# An antibody Fv at a helical patch of a DUF218 protein

A proline sits within a helix of our target, a bacterial DUF218 domain-containing protein, offering its nonpolar ring to a binder. Methionine, isoleucine and phenylalanine extend this hydrophobic patch, and charged and polar residues complete the site.

Target sequence: MVVAVILGKRLNDDGSFSEILQRRMSLALQLYKQEKPDYIIVSGGIANPKAGVAEGQKMYDFLVENGVPEKKLIKETESMTTKENAKYTIPMAISLQTNRLILCTSKEHMNRFYLNPYKLFLKAKKKFGGNFELVKYSD

Starting antibody Fv: VH: QVQLVQSGAEVKKPGASVKVSCKASGYNFLFNRIHWVRQAPGQGLEWMGYINPLLDEAKYNEKFKGKATMTSDTSASTAYMELSSLRSDDTAVYYCARTSIVDPNMDYWGQGTTVTVSS VL: DIVMTQSPSTLSASVGDRVTITCKASQSVYKNLAWYQQKPGKAPKLLISDAKTLQSGVPSRFSGSGSGTEFTLTISSLQPDDFATYFCQQYSGPVLTFGQGTKLEIK

Predicted starting complex, target first:
């Protein structure tokens, strides 16, 4: 079971993607074609109250519009932070019996010194007893 | 074979409290949330919140913060909801219902627990 | 909170009729809408998720449609077992909300 997690970014007030989130979504389509995951989890909540919609919902819609089957998509829409992305999606991956989890985000986020997404996901994997391989995927 | 069995009906005086239980079987209790939904006599359904057993964390509808307390006992595969400072308008049927962490739909429900608050 | 409004509140129909129940949301809920059936003295039963996905064991005479703010539950040929109250419910916002219900009665 190969699962990908795509990390969201705060939406613009009108619900549109920021430039960074647009790059992550292009990367997600590339991942879908190259890695052919069994499932893709789109992760992000309503971090911008003015947008009034979860990042995961908008990311889901984008992937469907671009040819990803709905049955391969799972929404995680309660996360407000990278730590919560890990806290909520690592249990999903365990529940799916994942053996390879692909963490997908933009390179600046993946390489961030503080609150590093890979380190936070690795910490959550250990905390919840995950036995899957955690792999980085960035531009 | 998924089953949620709730505790029996309760009759309480105003100002008292009540604790309703919801015992789960037939699935992995840790990886599923238990929601609480109330239905006042002749009324519709109202979502109160959920407990996440894995995280030991509750999320509340703001309307019920301070009124309801949601907890779980993982060793007993049981969720609880306590209602405090009962009033006559807390008279309702209270349901528990589960969702999985990957599917947000309430696919299995308890039989309901009638709570009657009268002087 | 996202307000869910059902119409009609009560519907009288005969066995064999085609019936339609409408649910309107105060803002877009995308496809994050479920339909439930409830019989007197019983818990709700999930019929449809994601606006149109039939749950296992639900008869094919039930169908859902819509997205955004308007949704429809249709029963193509009403059976005696279908007389019940029907609720829509959104799970797009942080607070889950139900429609007020539609009571489907035998005429």
């Amino acid at each position: 079971m190969v699962v990908a997690v795509i990390l969201g970014k705060r939406l613009n007030d009108d619900g549109s993607f920021s430039e960074i989130l647009q790059r992550r979504m292009s990367l997600a389509l590339q991942l879908y074609k190259q890695e052919k995951p069994d499932y893709i989890i789109v992760s992000g909540g309503i971090a911008n109250p003015k947008a009034g919609v979860a990042e995961g919902q908008k990311m889901y819609d984008f992937l469907v519009e671009n040819g990803v089957p709905e049955k391969k998509l799972i929404k995680e829409t309660e996360s407000m932070t990278t730590k919560e992305n890990a806290k909520y999606t690592i249990p999903m991956a365990i529940s799916l019996q994942t053996n390879r989890l692909i963490l997908c985000t933009s390179k600046e986020h993946m390489n961030r010194f503080y609150l590093n997404p890979y380190k936070l996901f690795l910490k959550a994997k250990k905390k919840f007893g995950g036995n899957f391989e955690l792999v980085k995927y960035s531009d | 074979q998924v089953q949620l069995v709730q505790s029996g009906a309760e009759v309480k005086k105003p100002g008292a409290s009540v604790k309703v239980s919801c015992k789960a079987s037939g699935y992995n209790f840790l990886f599923n949330r238990i929601h609480w939904v109330r239905q006042a006599p002749g009324q519709g359904l109202e979502w109160m919140g959920y407990i996440n057993p894995l995280l030991d964390e509750a999320k509340y509808n703001e309307k019920f913060k301070g009124k309801a307390t949601m907890t779980s006992d993982t060793s007993a595969s049981t969720a609880y909801m306590e209602l405090s400072s009962l009033r006559s308008d807390d008279t309702a049927v209270y349901y528990c219902a589960r969702t999985s962490i990957v599917d947000p739909n309430m696919d299995y429900w308890g039989q309901g627990t009638t709570v009657t608050v009268s002087s | 909170d996202i307000v869910m409004t059902q119409s009609p509140s009560t519907l009288s129909a005969s066995v064999g009729d085609r019936v339609t129940i409408t649910c309107k949301a105060s803002q877009s809920v995308y496809k994050n809408l479920a339909w439930y059936q409830q019989k007197p003295g019983k818990a709700p039963k999930l019929l449809i998720s994601d606006a149109k996905t039939l749950q296992s064991g639900v008869p094919s005479r039930f169908s859902g449609s819509g997205s955004g703010t308007e949704f429809t539950l249709t029963i193509s040929s009403l059976q005696p077992d279908d007389f019940a109250t029907y609720f829509c419910q959104q799970y797009s916002g942080p607070v889950l909300t139900f429609g007020q219900g539609t009571k489907l009665e035998i005429k």

Nothing here is measured in a laboratory: all structures and binding effects are computed predictions. Binder residues are marked HC (heavy chain) or LC (light chain) and numbered sequentially along each chain. Each mutant is made from, and compared with, the baseline, meaning the best design so far.

## The polar contacts and the loops around them

Q: HC Glu57 forms a salt bridge with target Lys87, HC Lys59 forms one with target Glu78, and LC Tyr30 rests against target Val53 and Gln57. Should a mutant with HC Glu57Trp, HC Lys59Ile and LC Tyr30Ala bind worse than the starting design?

A: Yes, it is predicted to bind far worse, and it cannot be placed reliably on the target. Removing complementary charges and an aromatic ring is plausibly costly, but we cannot divide the blame among the substitutions.

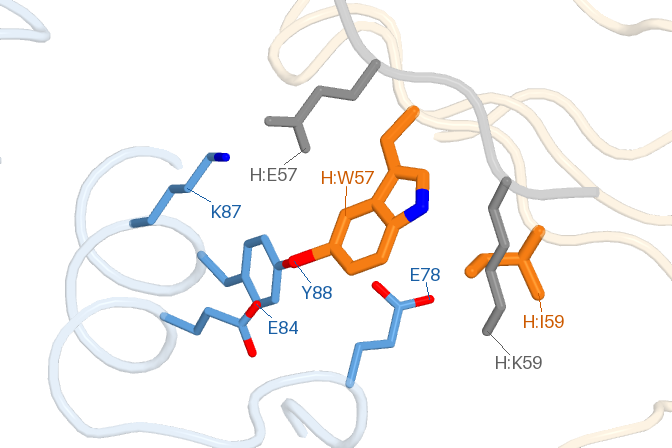
HC Glu57Trp and HC Lys59Ile near target Glu78, Glu84, Lys87 and Tyr88, with old side chains in gray, new ones in orange and target residues in blue. The close-ups each come from a single predicted structure, whose polar contacts are dashed; only those that persist from model to model count as bonds in the text.

Q: LC Asn32, in CDR-L1, hydrogen-bonds to target Gln57 and Lys75. Is LC Asn32Gln an upgrade over the baseline?

A: No, it is a predicted downgrade. The glutamine touches target Gln57 but makes neither hydrogen bond. LC Asp50 gains a salt bridge to target Lys75, while LC Lys31 loses its bridge to target Glu70. The extra methylene probably carries the amide past the spot where it can bond.

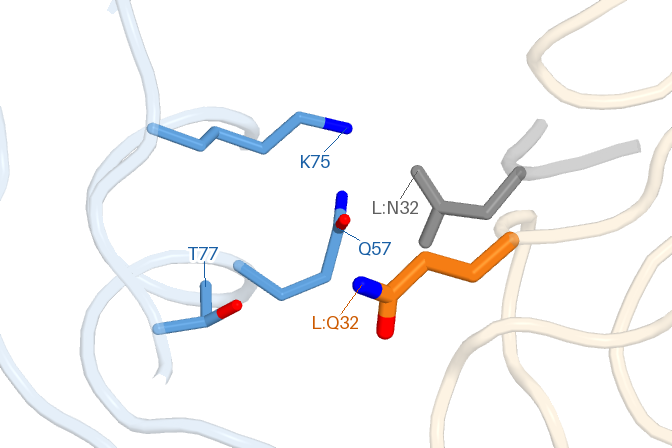
LC Asn32Gln with target Gln57, Lys75 and Thr77.

Q: HC Phe31 lies against target Pro91 and Ile94, HC Ile101 meets target Pro91, Met92 and Ser95, and LC Asn32 bonds to target Gln57 and Lys75. Would HC Phe31Met, HC Ile101Val and LC Asn32Tyr together make the binder better?

A: Probably not; the prediction is far worse, with no trustworthy bound structure. Reduced hydrophobic contact and a bulky ring in a small polar slot could each contribute.

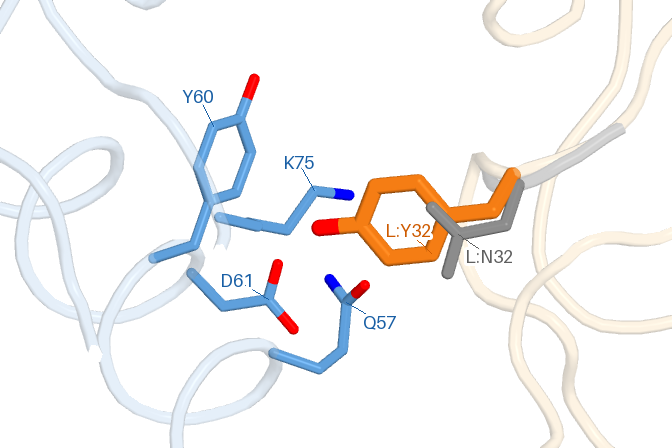
LC Asn32Tyr, laid onto the earlier design's pose, with target Gln57, Tyr60, Asp61 and Lys75.

## The base of CDR-H3

Q: HC Asp107 has no steady contact with the target. Should we expect HC Asp107Leu to bind worse than the baseline?

A: No, it is expected to bind better, and we carry it forward. The leucine has no steady target contact either, and HC Ile101 loses touch with target Ser95, so the contacts do not explain the gain. An indirect effect on the loop's shape is one possibility.

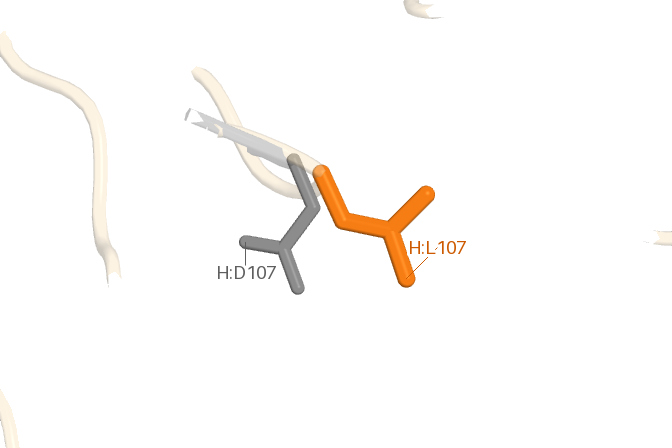
HC Asp107Leu, with no target residue close enough to draw.

## CDR-H1, CDR-H2 and the light-chain flank

Q: In this baseline HC Phe31 touches target Ile94 and Ser95, while target Glu78 takes a hydrogen bond from HC Tyr50 and a salt bridge from HC Lys59. Is the combination of HC Phe31Ser, HC Tyr50Asp and HC Lys59Glu an upgrade?

A: No, it is computed to be a large downgrade, and its position on the target is uncertain. New negative charges facing a glutamate should repel it, and serine offers little hydrophobic surface, though this mutant separates neither effect.

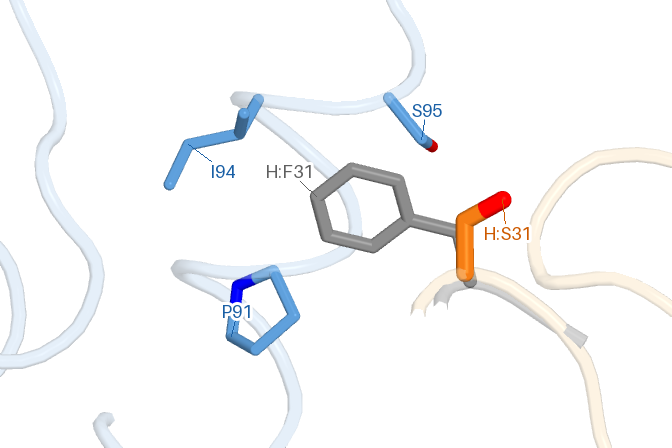
HC Phe31Ser, overlaid on the earlier design's pose, with target Pro91, Ile94 and Ser95.

Q: HC Leu54 contacts target Pro91 and Phe128, HC Leu55 sits among target Lys87, Tyr88 and Phe128, and LC Tyr30 covers target Val53 and Gln57. Would HC Leu54Trp, HC Leu55Val and LC Tyr30Arg improve the binder?

A: Probably not; it looks far worse in the prediction, and no dependable complex emerges. Enlarging one leucine while shrinking its neighbour may spoil their joint fit around target Phe128, and the arginine may add its own cost.

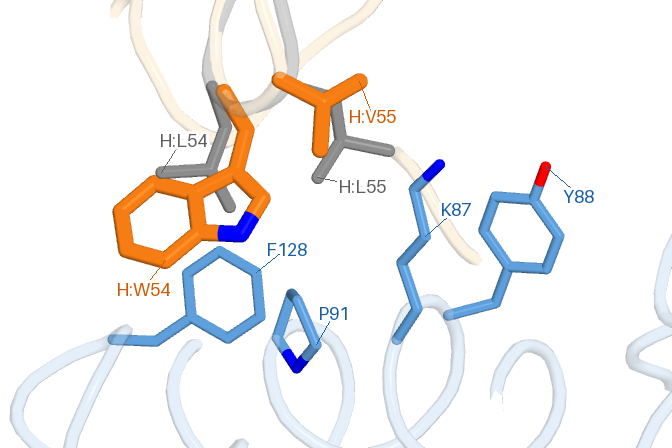
HC Leu54Trp and HC Leu55Val, laid onto the earlier design's pose, with target Lys87, Tyr88, Pro91 and Phe128.

Q: LC Thr53, in CDR-L2, makes no lasting target contact. Should the LC Thr53Tyr mutant bind worse than the baseline?

A: No, its predicted binding is about the same, and the baseline stays. The tyrosine reaches target Glu70 with a new hydrogen bond. Such a bond may gain little because it replaces bonds that both groups could make with water.

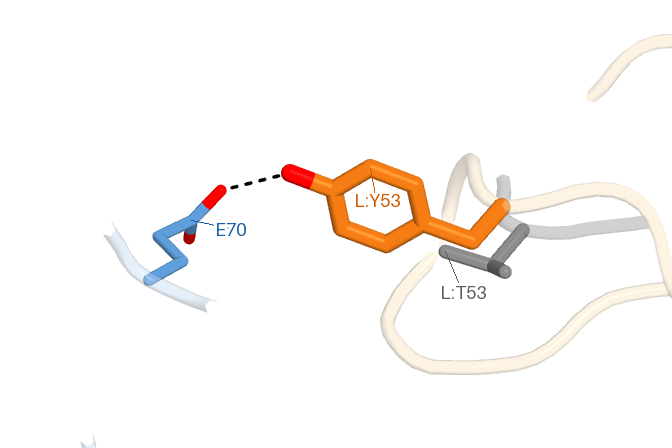
LC Thr53Tyr with target Glu70.

Q: Return to HC Leu55 and its partners, target Lys87, Tyr88 and Phe128. Is HC Leu55Val alone an upgrade?

A: No, it is a large predicted downgrade, leaving no reliable binding arrangement. Valine is shorter and branches closer to the backbone, so it may fail to reach the target's aromatic rings. This substitution could by itself account for the poor result of the earlier mutant containing it, although that does not clear its companions.

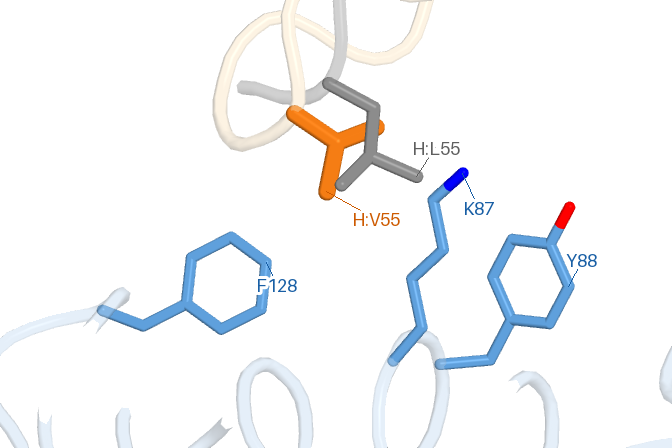
HC Leu55Val with target Lys87, Tyr88 and Phe128.

Q: HC Leu55 has those same partners, HC Phe31 touches target Ile94 and Ser95, and LC Val29 has no steady target contact. Would HC Phe31His, HC Leu55Ile and LC Val29Ile make a better binder?

A: Probably not; computed binding is far worse, and the bound structure is too uncertain to read. Each substitution roughly preserves size, so polarity or branching may be responsible, but this mutant cannot tell us which.

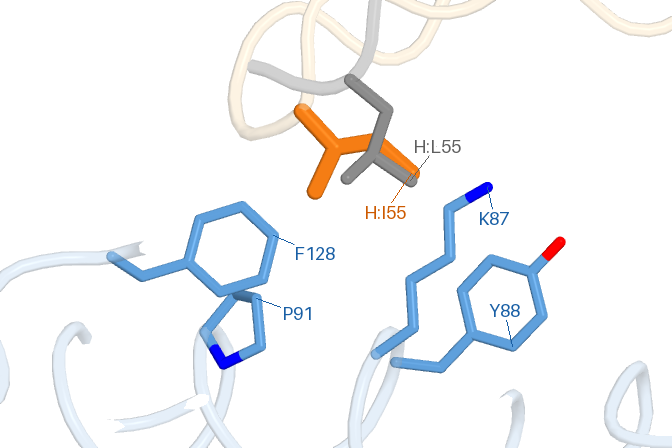
HC Leu55Ile with target Lys87, Tyr88, Pro91 and Phe128.

Q: HC Leu54 rests on target Pro91 and Phe128. Should HC Leu54Ile bind worse than the baseline?

A: No, it is predicted to bind better, and it joins HC Asp107Leu in the baseline. Isoleucine keeps the same partners, and HC Ile101 regains contact with target Ser95. Moving the branch point probably improves the fit against the rings while preserving hydrophobic character.

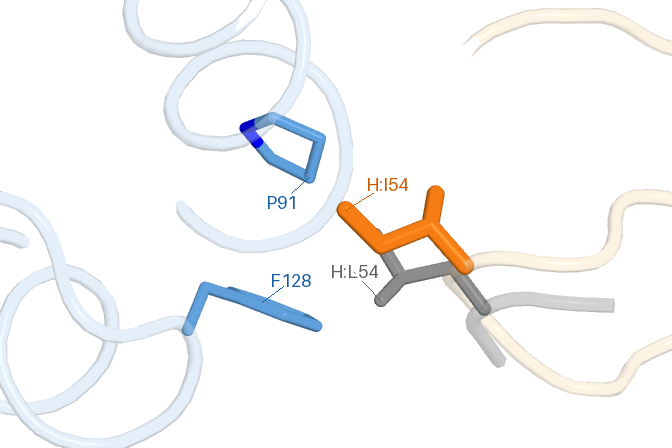
HC Leu54Ile with target Pro91 and Phe128.

Q: HC Asn52, also in CDR-H2, has no consistent partner on the target. Is HC Asn52Leu an upgrade?

A: No, it is modelled as a sideways move and is not adopted here. The leucine finds no steady partner either. HC Phe31 gains contact with target Pro91, while HC Arg33 loses its salt bridge to target Glu78, and these changes may offset each other.

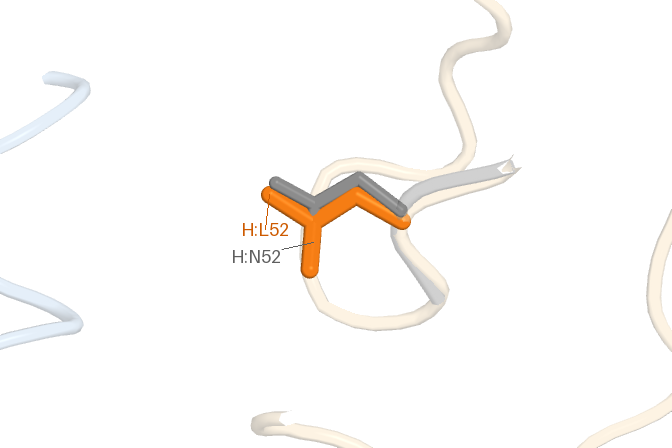
HC Asn52Leu, with no target residue near enough to show.

Q: The ring of HC Phe31 lies against target Ile94 and Ser95. Would HC Phe31His on its own make the binder better?

A: Probably not; it is predicted to be far worse, with no convincing placement on the target. Histidine is aromatic too, but smaller and much more polar, which suggests that this stretch of helix needs a hydrophobic partner. Because this substitution is so damaging alone, the earlier mutant containing it says little about HC Leu55Ile.

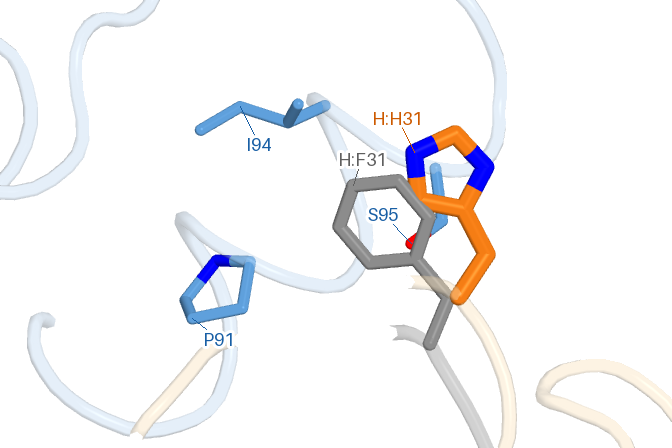
HC Phe31His with target Pro91, Ile94 and Ser95.

## CDR-H3 and its surroundings

Q: HC Val102 touches target Ile74 and Met92. Should the HC Val102Ile mutant bind worse than the baseline?

A: No, it is expected to bind about as well, so valine stays. Isoleucine keeps those contacts and reaches target Leu96, but HC Ile101 loses target Ser95. There seems to be room for an extra carbon, with no net benefit.

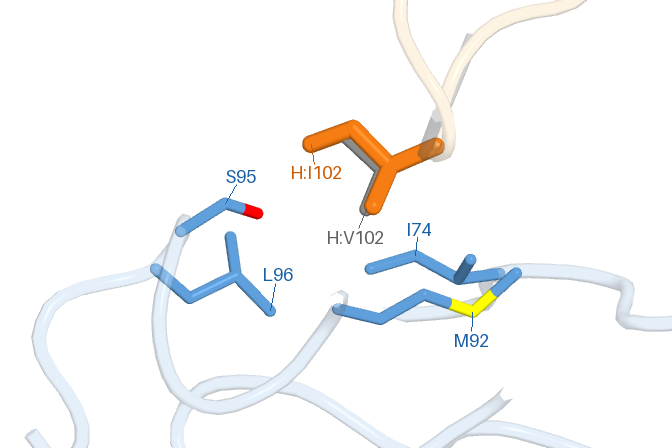
HC Val102Ile with target Ile74, Met92, Ser95 and Leu96.

Q: Next door, HC Ile101 fits against target Pro91, Met92 and Ser95. Is HC Ile101Trp an upgrade?

A: No, the prediction is a large downgrade. Tryptophan still touches target Pro91 and Met92, and trades target Ser95 for Tyr88. That exchange hardly explains so large a loss; perhaps the rigid indole keeps neighbouring loops from seating well.

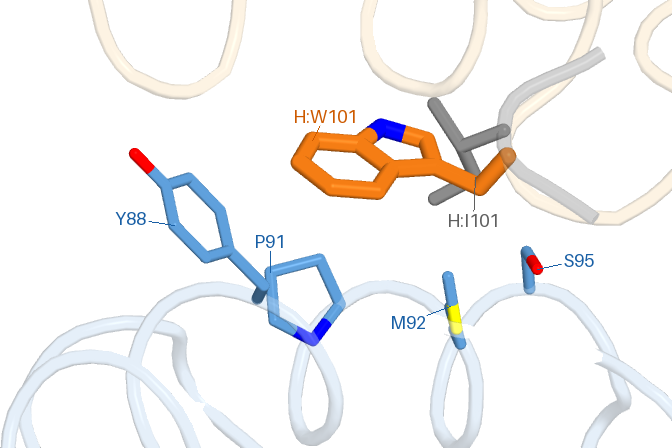
HC Ile101Trp with target Tyr88, Pro91, Met92 and Ser95.

Q: HC Asn52, HC Thr99 and LC Thr53 all lack steady target contacts. Would HC Asn52Leu, HC Thr99Ser and LC Thr53Gly together make the binder better?

A: Probably, yes; predicted binding improves, and all three enter the baseline. None of the new residues touches the target consistently. HC Phe31 gains target Pro91, HC Arg33 loses its bridge to target Glu78, and HC Ile101 loses target Ser95, which leaves the gain unexplained. Since HC Asn52Leu alone is about neutral, one or both of the others probably matter, possibly in concert with it.

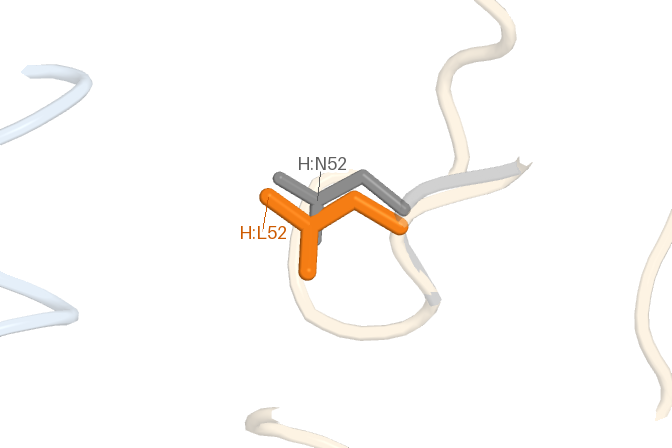
HC Asn52Leu, with no target residue within drawing range.

Q: HC Val102 now nestles against target Ile74, Met92 and Leu96. Should HC Val102Trp bind worse than the baseline?

A: Yes, far worse by prediction, and no credible complex is found. The patch accommodates valine or isoleucine, but tryptophan is probably too bulky, however hydrophobic it is.

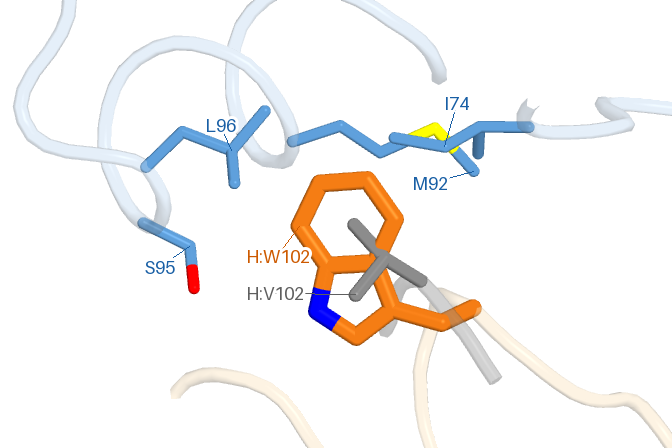
HC Val102Trp with target Ile74, Met92, Ser95 and Leu96.

## The whole interface

The best design carries HC Asn52Leu, HC Leu54Ile, HC Thr99Ser, HC Asp107Leu and LC Thr53Gly. It is predicted to bind far better than the start, and its interface is modelled with confidence.

Final design: VH: QVQLVQSGAEVKKPGASVKVSCKASGYNFLFNRIHWVRQAPGQGLEWMGYILPILDEAKYNEKFKGKATMTSDTSASTAYMELSSLRSDDTAVYYCARSSIVDPNMLYWGQGTTVTVSS VL: DIVMTQSPSTLSASVGDRVTITCKASQSVYKNLAWYQQKPGKAPKLLISDAKGLQSGVPSRFSGSGSGTEFTLTISSLQPDDFATYFCQQYSGPVLTFGQGTKLEIK

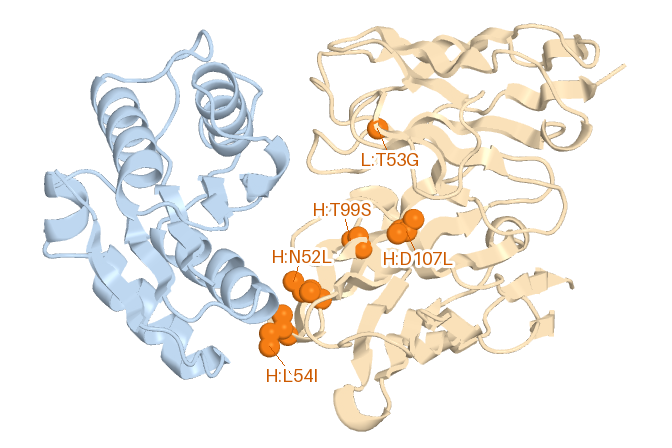
The final complex, with the target in pale blue, the binder in pale orange and side chains that differ from the start as orange spheres.

What does this target want from a binder? At the centre, the predictions favor hydrophobic side chains of particular shapes. HC Phe31 covers target Pro91, Ile94 and Ser95, HC Ile54 meets target Pro91 and Phe128, and HC Leu55 reaches target Lys87, Tyr88 and Phe128. Around target Met92, they favor medium-sized aliphatic residues: isoleucine at HC 101, and valine or isoleucine at HC 102.

Around that core, the favored design keeps complementary charges, pairing HC Glu57 with target Lys87, HC Lys59 with target Glu78, and LC Lys31 with target Glu70. It also keeps the ring of LC Tyr30 on target Val53 and Gln57, though none of these positions is tested alone. The short amide of LC Asn32 suits target Gln57 and Lys75 better than glutamine does.

The predictions argue against tryptophan at HC 101 or 102, histidine at HC 31 and valine at HC 55, and against combinations that strip or reverse the paired charges. They favor preserving the close-fitting core, refining its shape in small steps, and exploring loop positions outside direct contact, where most of the retained substitutions lie.